# Redesigning an antibody Fv against a Mesorhizobium biotin/lipoyl-containing protein

Target: MRSTLKMPKVGDAVDEVVINDIQAKIGAKVVEGQTLFVVETDKSQVEIPAPFGGTVVEILIAVGDDVKTGAPTLVLEV

Starting Fv: VH: EVQLVESGGGLVQPGGSLRLSCAASGFTFNDYFIHWVRQAPGKGLEWVASILPYDGSTSYADSVKGRFTISADTSKNTAYLQMNSLRAEDTAVYYCARVHLPDEKEVDISVLALGYWGQGTLVTVSS VL: DIQMTQSPSSLSASVGDRVTITCRASQSVYDYLAWYQQKPGKAPKLLIYSADTLESGVPSRFSGSRSGTDFTLTISSLQPEDFATYYCQQSIEYPWTFGQGTKVEIK

Structure prediction before any mutation:
């Protein structure tokens, strides 16, 4: 089963974040709590952890992108 | 079907020790944290400890650090909670739990929540 | 540590009533907030995750919402099977912490 992970809301007034780093790699196994990518807001950097385990099959974001809350980020095979 | 079954609860005196087991089935044991959550009689829920069998990573609540040790045996798909130096305030039903895995194709990353729970095992610490 | 302050501690209601339970986090937890239902002698059951997303099989009379660090669980029309204790829980950081619980009783 494939699960597309959507960007969470990182703050009440934050509708968009900048991708600072992507630690997930296509073909790699990730586990619950493992940092997938790091986003940047006006105030801070936020590490975005995996909510569950799976294999990364697609990465839909790139470093430097402006990504809206709820936008697809990556796909896991679970 | 995901199943978690706790065992090992019982009556123990203060200062004593007890080992709880959480037998897991229906999922890849290595890939998920096993969480222990306890509930004192008539009280709310308290997270106690977690382990990721994949790499042995652990976390503990301050109330149990130095007294409890969580471990996992991948060959038996079982997590353990070794409880030493038990106190009356450790009296509780102990649940093991695992994170939820939604069956939707698109999920918010903040889906991190406890979707699977065992039936619980009672630990009573009393003179 | 993040403290989850839940209110009320208990309430009495009749079948058909609209019930609202609130939970306040001592600092931001974003949408890493879950609601659980627990009946006597049973394990907690996940109702809502990501602050406002219903778990599969949970009746649509349940809903969740977030405003800043304030979270609300609403039951739009209380049913006999909804008499239980409800807990919120944050999952943004260890130690994971729960609200103290809200017992919903028949009036």
């Amino acid at each position: 089963m494939r699960s597309t992970l959507k960007m969470p809301k990182v703050g009440d007034a934050v509708d968009e974040v900048v991708i600072n780093d992507i630690q997930a790699k296509i073909g790699a196994k990730v586990v619950e709590g493992q940092t997938l990518f790091v986003v940047e807001t006006d105030k801070s950097q936020v590490e975005i952890p995996a909510p569950f385990g799976g294999t990364v099959v697609e990465i839909l974001i790139a470093v430097g992108d402006d990504v809206k809350t709820g936008a697809p980020t990556l796909v896991l095979e679970v | 079907e995901v199943q978690l079954v706790e065992s090992g609860g019982g009556l123990v005196q203060p200062g004593g020790s007890l080992r709880l087991s959480c037998a897991a089935s229906g999922f890849t044991f290595n890939d998920y944290f096993i969480h222990w959550v306890r509930q004192a009689p008539g009280k709310g829920l308290e997270w106690v400890a977690s382990i990721l069998p994949y790499d042995g990573s652990t976390s503990y609540a301050d109330s149990v650090k130095g007294r409890f040790t969580i471990s996992a045996d991948t060959s038996k798909n079982t997590a353990y909670l070794q409880m030493n130096s038990l106190r009356a305030e450790d009296t509780a039903v102990y649940y093991c739990a695992r994170v939820h895995l939604p069956d939707e194709k698109e999920v918010d990353i903040s889906v991190l929540a406890l979707g699977y729970w065992g039936q619980g095992t009672l630990v009573t610490v009393s003179s | 540590d993040i403290q989850m302050t839940q209110s009320p501690s208990s309430l009495s209601a009749s079948v058909g009533d609209r019930v609202t339970i609130t939970c306040r986090a001592s600092q931001s937890v974003y949408d890493y907030l879950a609601w659980y239902q627990q009946k006597p002698g049973k394990a907690p059951k996940l109702l809502i995750y990501s602050a406002d997303t219903l778990e599969s099989g949970v009746p649509s009379r349940f809903s969740g919402s977030r405003s800043g660090t304030d979270f609300t669980l609403t039951i739009s029309s209380l049913q006999p099977e909804d008499f239980a204790t409800y807990y919120c829980q944050q999952s943004i950081e260890y130690p994971w912490t729960f609200g103290q619980g809200t017992k919903v009783e028949i009036k």

The site joins the target's strand around Thr4 and Lys6, its Pro8–Asp12 loop, and a patch around Lys29, Glu32 and Phe52. CDR-H3 pairs with the strand, CDR-H1 faces Glu32, and CDR-L1 meets the loop. Binder residues carry VH or VL, and numbering is sequential along each chain.

All structures and outcomes are computed, with effects inferred by comparing modelled interfaces rather than measured.

## VL Y30F/D31P

Is VL Y30F/D31P bad news for binding? Yes, predicted binding suffers. VL Tyr30 starts against target Val10 and Gly11, while VL Asp31 grazes Lys9. The variant cannot be placed confidently, leaving the missing hydroxyl and the rigid proline both suspect.

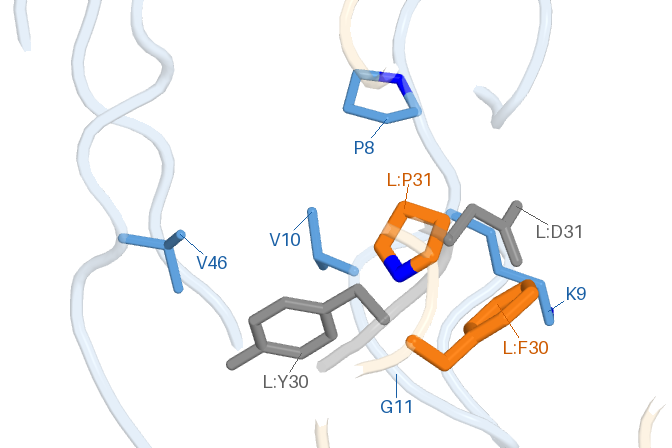
VL Y30F/D31P near target Pro8–Gly11 and Val46, with old side chains gray, new ones orange and target residues blue. Throughout, dashed lines are the polar contacts of just the one model drawn; the text goes by what most predictions agree on, which may be fewer bonds.

## VH F33R/D103E

Can VH F33R/D103E out-bind the running best? No, the prediction is a tie. VH Arg33 keeps the packing and backbone hydrogen bond with target Glu32, and VH position 103 still only brushes Met1. Elsewhere, gains and losses may cancel: VH Tyr32 bonds to target Gly53, but VH His35 releases Glu32.

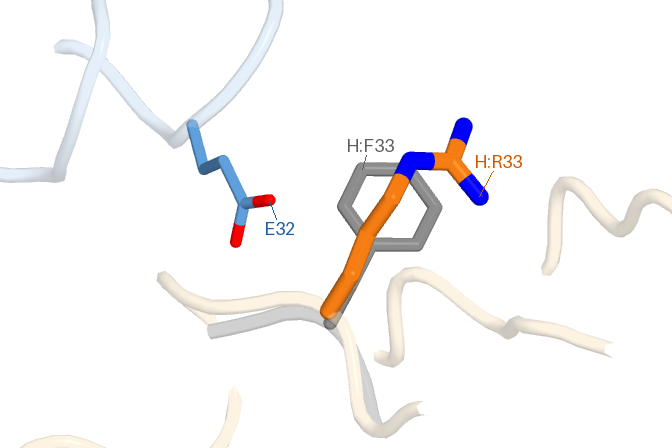
VH F33R beside target Glu32.

## VL E93G

Would VL E93G bind less well than the running best? No, it is expected to bind about as well. Neither residue at this CDR-L3 position holds a steady target contact, so there is probably little to lose.

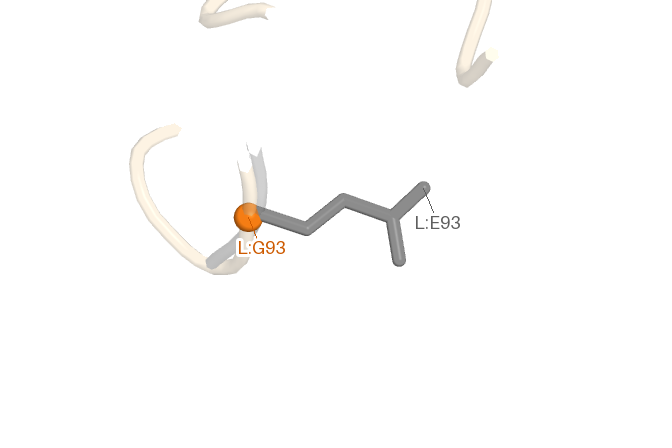
VL E93G, with no target residue close enough to draw.

## VH D31P

Does VH D31P spell trouble for binding? Yes, predicted binding drops sharply, and no reliable pose emerges. VH Asp31 forms a salt bridge with target Lys29. Proline cannot supply that charge and may also distort CDR-H1.

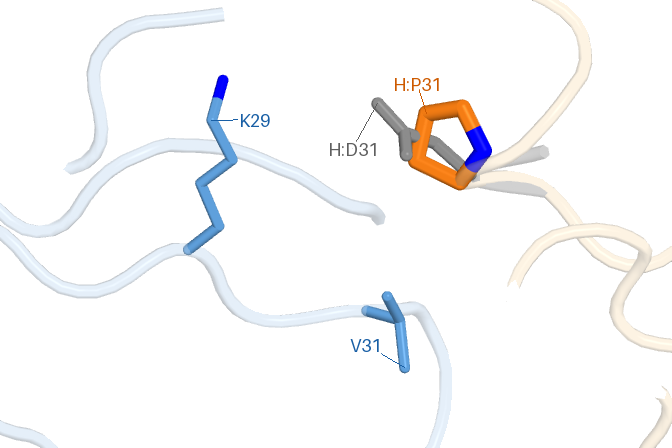
VH D31P near target Lys29 and Val31.

## VH D31R/Y54V

Can VH D31R/Y54V beat the running best? No, it falls short in the model, with an uncertain placement. Arginine puts a positive charge where VH Asp31 pairs with target Lys29, and valine removes the CDR-H2 ring resting on target Val31. Either could hurt.

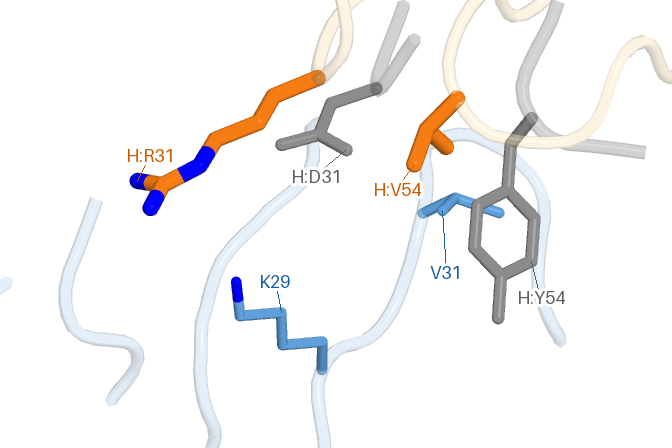
VH D31R/Y54V near target Lys29 and Val31.

## VH L101Q/P102V

Would VH L101Q/P102V bind more weakly? Yes, much more weakly by prediction, and its position on the target is unresolved. Both original CDR-H3 residues touch target Phe52, and VH Leu101 also reaches Val78. Polar glutamine may suit this oily patch poorly, while losing proline could loosen the loop.

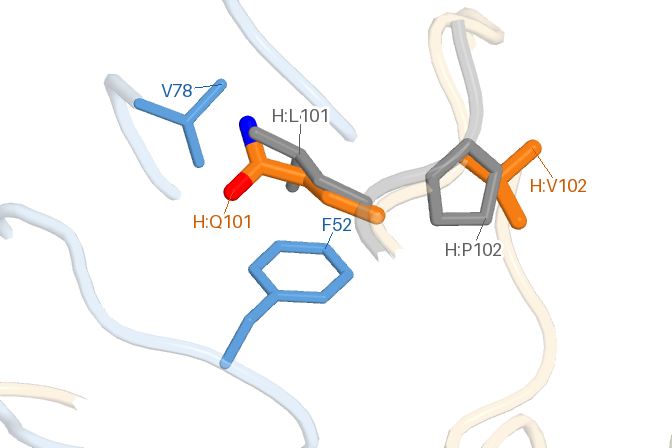
VH L101Q/P102V near target Phe52 and Val78.

## VH D108W

Is VH D108W bad for binding? No, predicted binding rises greatly, and this becomes the running best. Aspartate at this CDR-H3 position packs only against target Pro8, whereas tryptophan spans Lys6, Met7, Pro8, Thr69 and Gly70. Its broad ring probably buries surface that a short acid leaves exposed. VL Asp31 also gains a hydrogen bond to the target's Lys9 backbone.

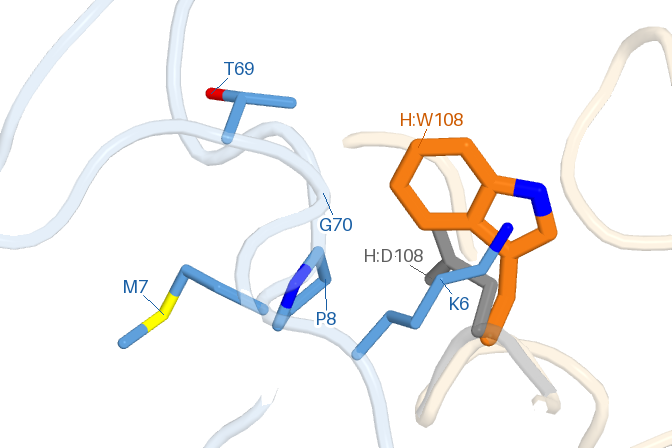
VH D108W among target Lys6, Met7, Pro8, Thr69 and Gly70.

## VH L112P

Can VH L112P outdo the running best? No, its computed binding falls far short. VH Leu112 in CDR-H3 lies against target Glu32 and Pro51, while proline makes no steady contact. The hydrogen bond from VH His35 to Glu32 also disappears, suggesting that proline disturbs its surroundings.

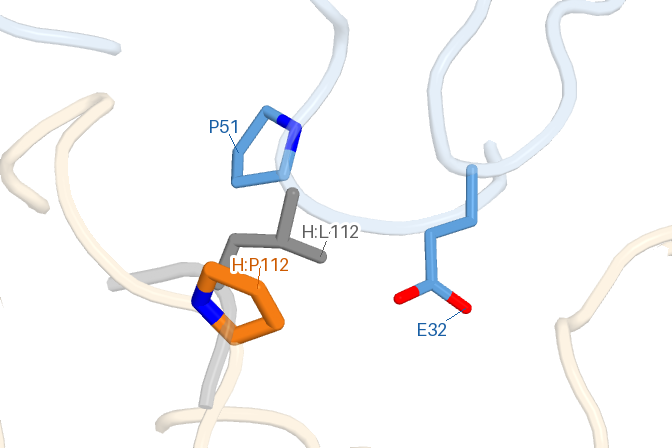
VH L112P near target Glu32 and Pro51.

## VH L112R with VL Y32M

Would VH L112R with VL Y32M bind less well? Yes, far less well in the model. VH Arg112 trades leucine's packing for a salt bridge with target Glu32, and VL Met32 keeps target Pro49 but loses Pro8. Burying arginine or removing the aromatic ring may cost more than the new bridge returns.

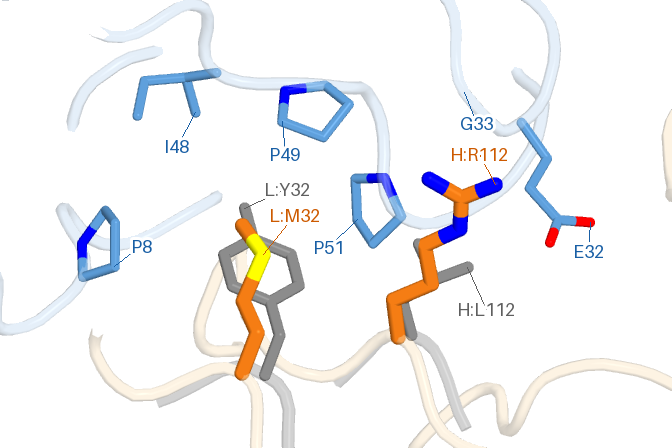
VH L112R and VL Y32M near target Pro8, Glu32, Pro49 and Pro51.

## VH H35R/L112A

Is VH H35R/L112A bad news? No, predicted binding improves, and both substitutions carry forward. VH Arg35 turns histidine's hydrogen bond with target Glu32 into a salt bridge, while VH Ala112 gives up leucine's contacts. VH Asp31 adds a backbone bond to Glu32. Alanine may make room for arginine, though neither is tested alone.

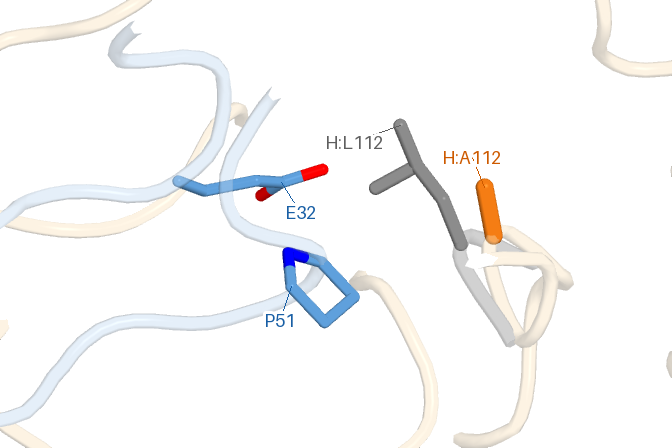
VH L112A near target Glu32 and Pro51.

## VH L52I

Can VH L52I out-bind the running best? No, it is predicted to lag far behind. In CDR-H2, leucine only skims target Val31 and Glu32. Isoleucine packs against Val31, while VL Tyr32 loses target Pro8. These contacts hardly explain so large a drop.

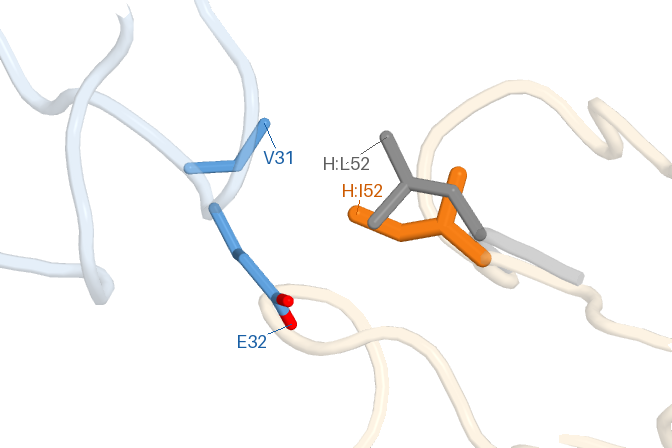
VH L52I near target Val31 and Glu32.

## VH W108T

Would VH W108T weaken binding? Yes, severely, according to the model. Threonine just grazes target Lys6, Met7 and Pro8 and no longer reaches Thr69 or Gly70. VL Tyr32 also leaves Pro8. Like aspartate, threonine seems too small to cover this surface.

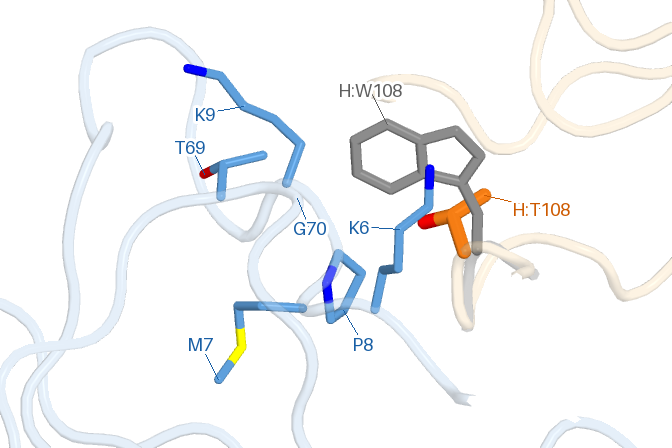
VH W108T near target Lys6–Lys9, Thr69 and Gly70.

## VH E104D with VL E93D

Does VH E104D with VL E93D hurt binding? No, predicted binding rises, and the pair joins the running best. Both substitutions shorten an acid while keeping its charge. VH position 104 still only brushes target Ser3, and VL position 93 still lacks a steady partner, so the contacts leave this gain unexplained.

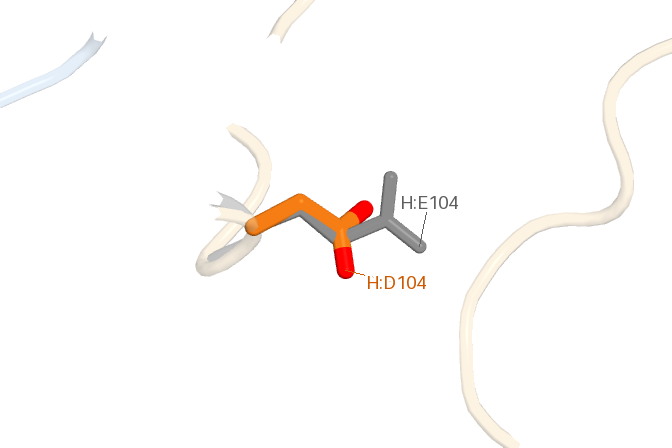
VH E104D, with no target residue near enough to show.

## VH F33R with VL Y30F

Can VH F33R with VL Y30F surpass the running best? No, it falls short computationally. VH Arg33 preserves the contacts with target Glu32. VL Phe30 keeps target Val10 and gains Val46, but loses Lys9, Gly11 and the hydrogen bond to Val10's backbone. Since F33R appears in an earlier tie and Y30F in an earlier decline, the missing hydroxyl is the likelier cause.

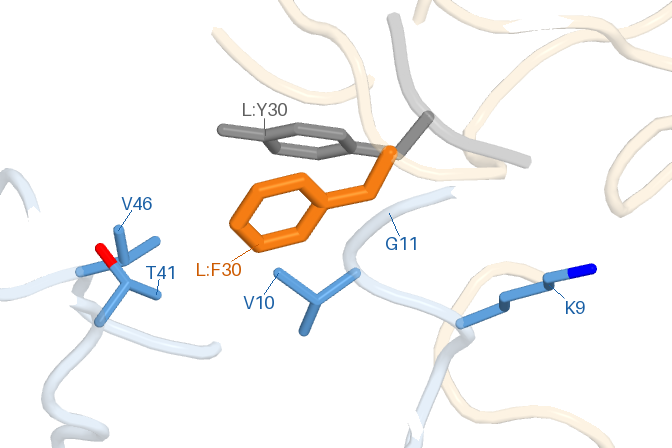
VL Y30F near target Lys9, Val10, Gly11, Thr41 and Val46.

## VH F33V with VL Y94R

Would VH F33V with VL Y94R bind less well? Yes, predicted binding is far weaker, with no trustworthy pose. Valine may be too short to cover target Glu32 as phenylalanine and arginine do. VL Tyr94 has no steady target contact but might support neighbouring loops, so either substitution could be responsible.

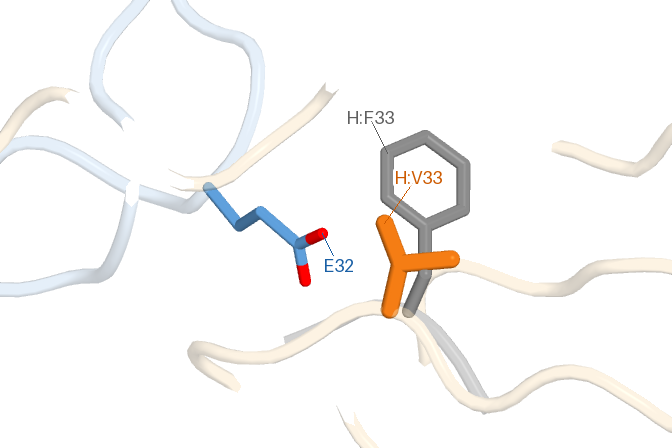
VH F33V laid onto the earlier design's pose, beside target Glu32.

## VH Y32V/D104Y

Is VH Y32V/D104Y bad news for binding? Yes, modelled binding suffers. VH Tyr32 packs against target Phe52 and Gly53 and hydrogen-bonds to the Gly53 backbone, whereas valine touches only Glu32. VH Tyr104 grazes target Ser3 as aspartate does. The lost VH Tyr32 contacts are a plausible but unproven cause.

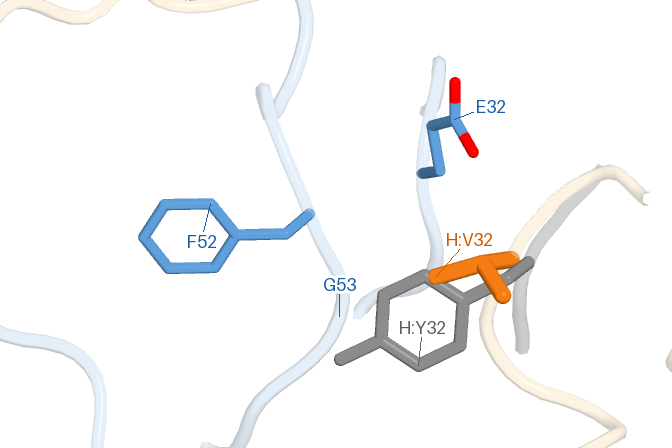
VH Y32V near target Glu32, Phe52 and Gly53.

## The resulting design

The overall best carries VH H35R/E104D/D108W/L112A and VL E93D. It has a confidently modelled interface and is predicted to bind far better than the start.

Final Fv: VH: EVQLVESGGGLVQPGGSLRLSCAASGFTFNDYFIRWVRQAPGKGLEWVASILPYDGSTSYADSVKGRFTISADTSKNTAYLQMNSLRAEDTAVYYCARVHLPDDKEVWISVAALGYWGQGTLVTVSS VL: DIQMTQSPSSLSASVGDRVTITCRASQSVYDYLAWYQQKPGKAPKLLIYSADTLESGVPSRFSGSRSGTDFTLTISSLQPEDFATYYCQQSIDYPWTFGQGTKVEIK

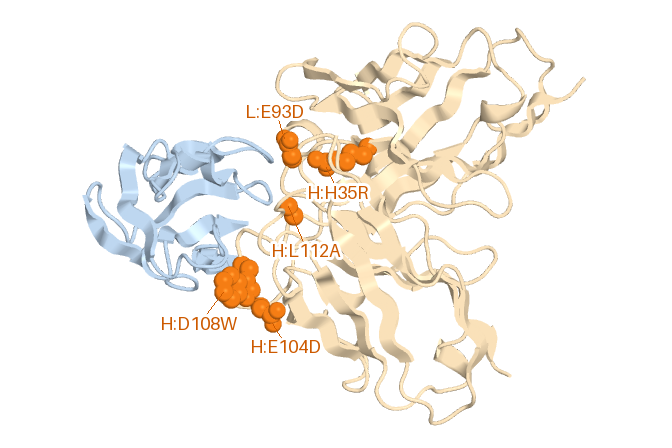
The whole final complex, with the target pale blue, the binder pale orange and side chains that differ from the start as orange spheres.

## What does this target want from a binder?

The predictions favor a CDR-H3 whose backbone pairs with target Thr4 and Lys6 through VH Lys105, Val107 and Ile109, with a large aromatic at VH 108 covering Lys6–Pro8, Thr69 and Gly70. Around target Phe52, they favor keeping the nonpolar VH Leu101, Val107 and Val111, along with VH Tyr32.

They also favor matched charges: VH Asp31 against target Lys29, and VH Arg35, accompanied by a small VH Ala112, against Glu32. VL Arg66 pairs with target Asp12, though no round tests it. At the target's Pro8–Gly11 loop, the preferred design keeps VL Tyr30, Asp31 and Tyr32 for packing and hydrogen bonds to its backbone.

The models argue against proline at VH 31 or 112, isoleucine at VH 52 and a small side chain at VH 108. A new contact or salt bridge alone does not guarantee better predicted binding.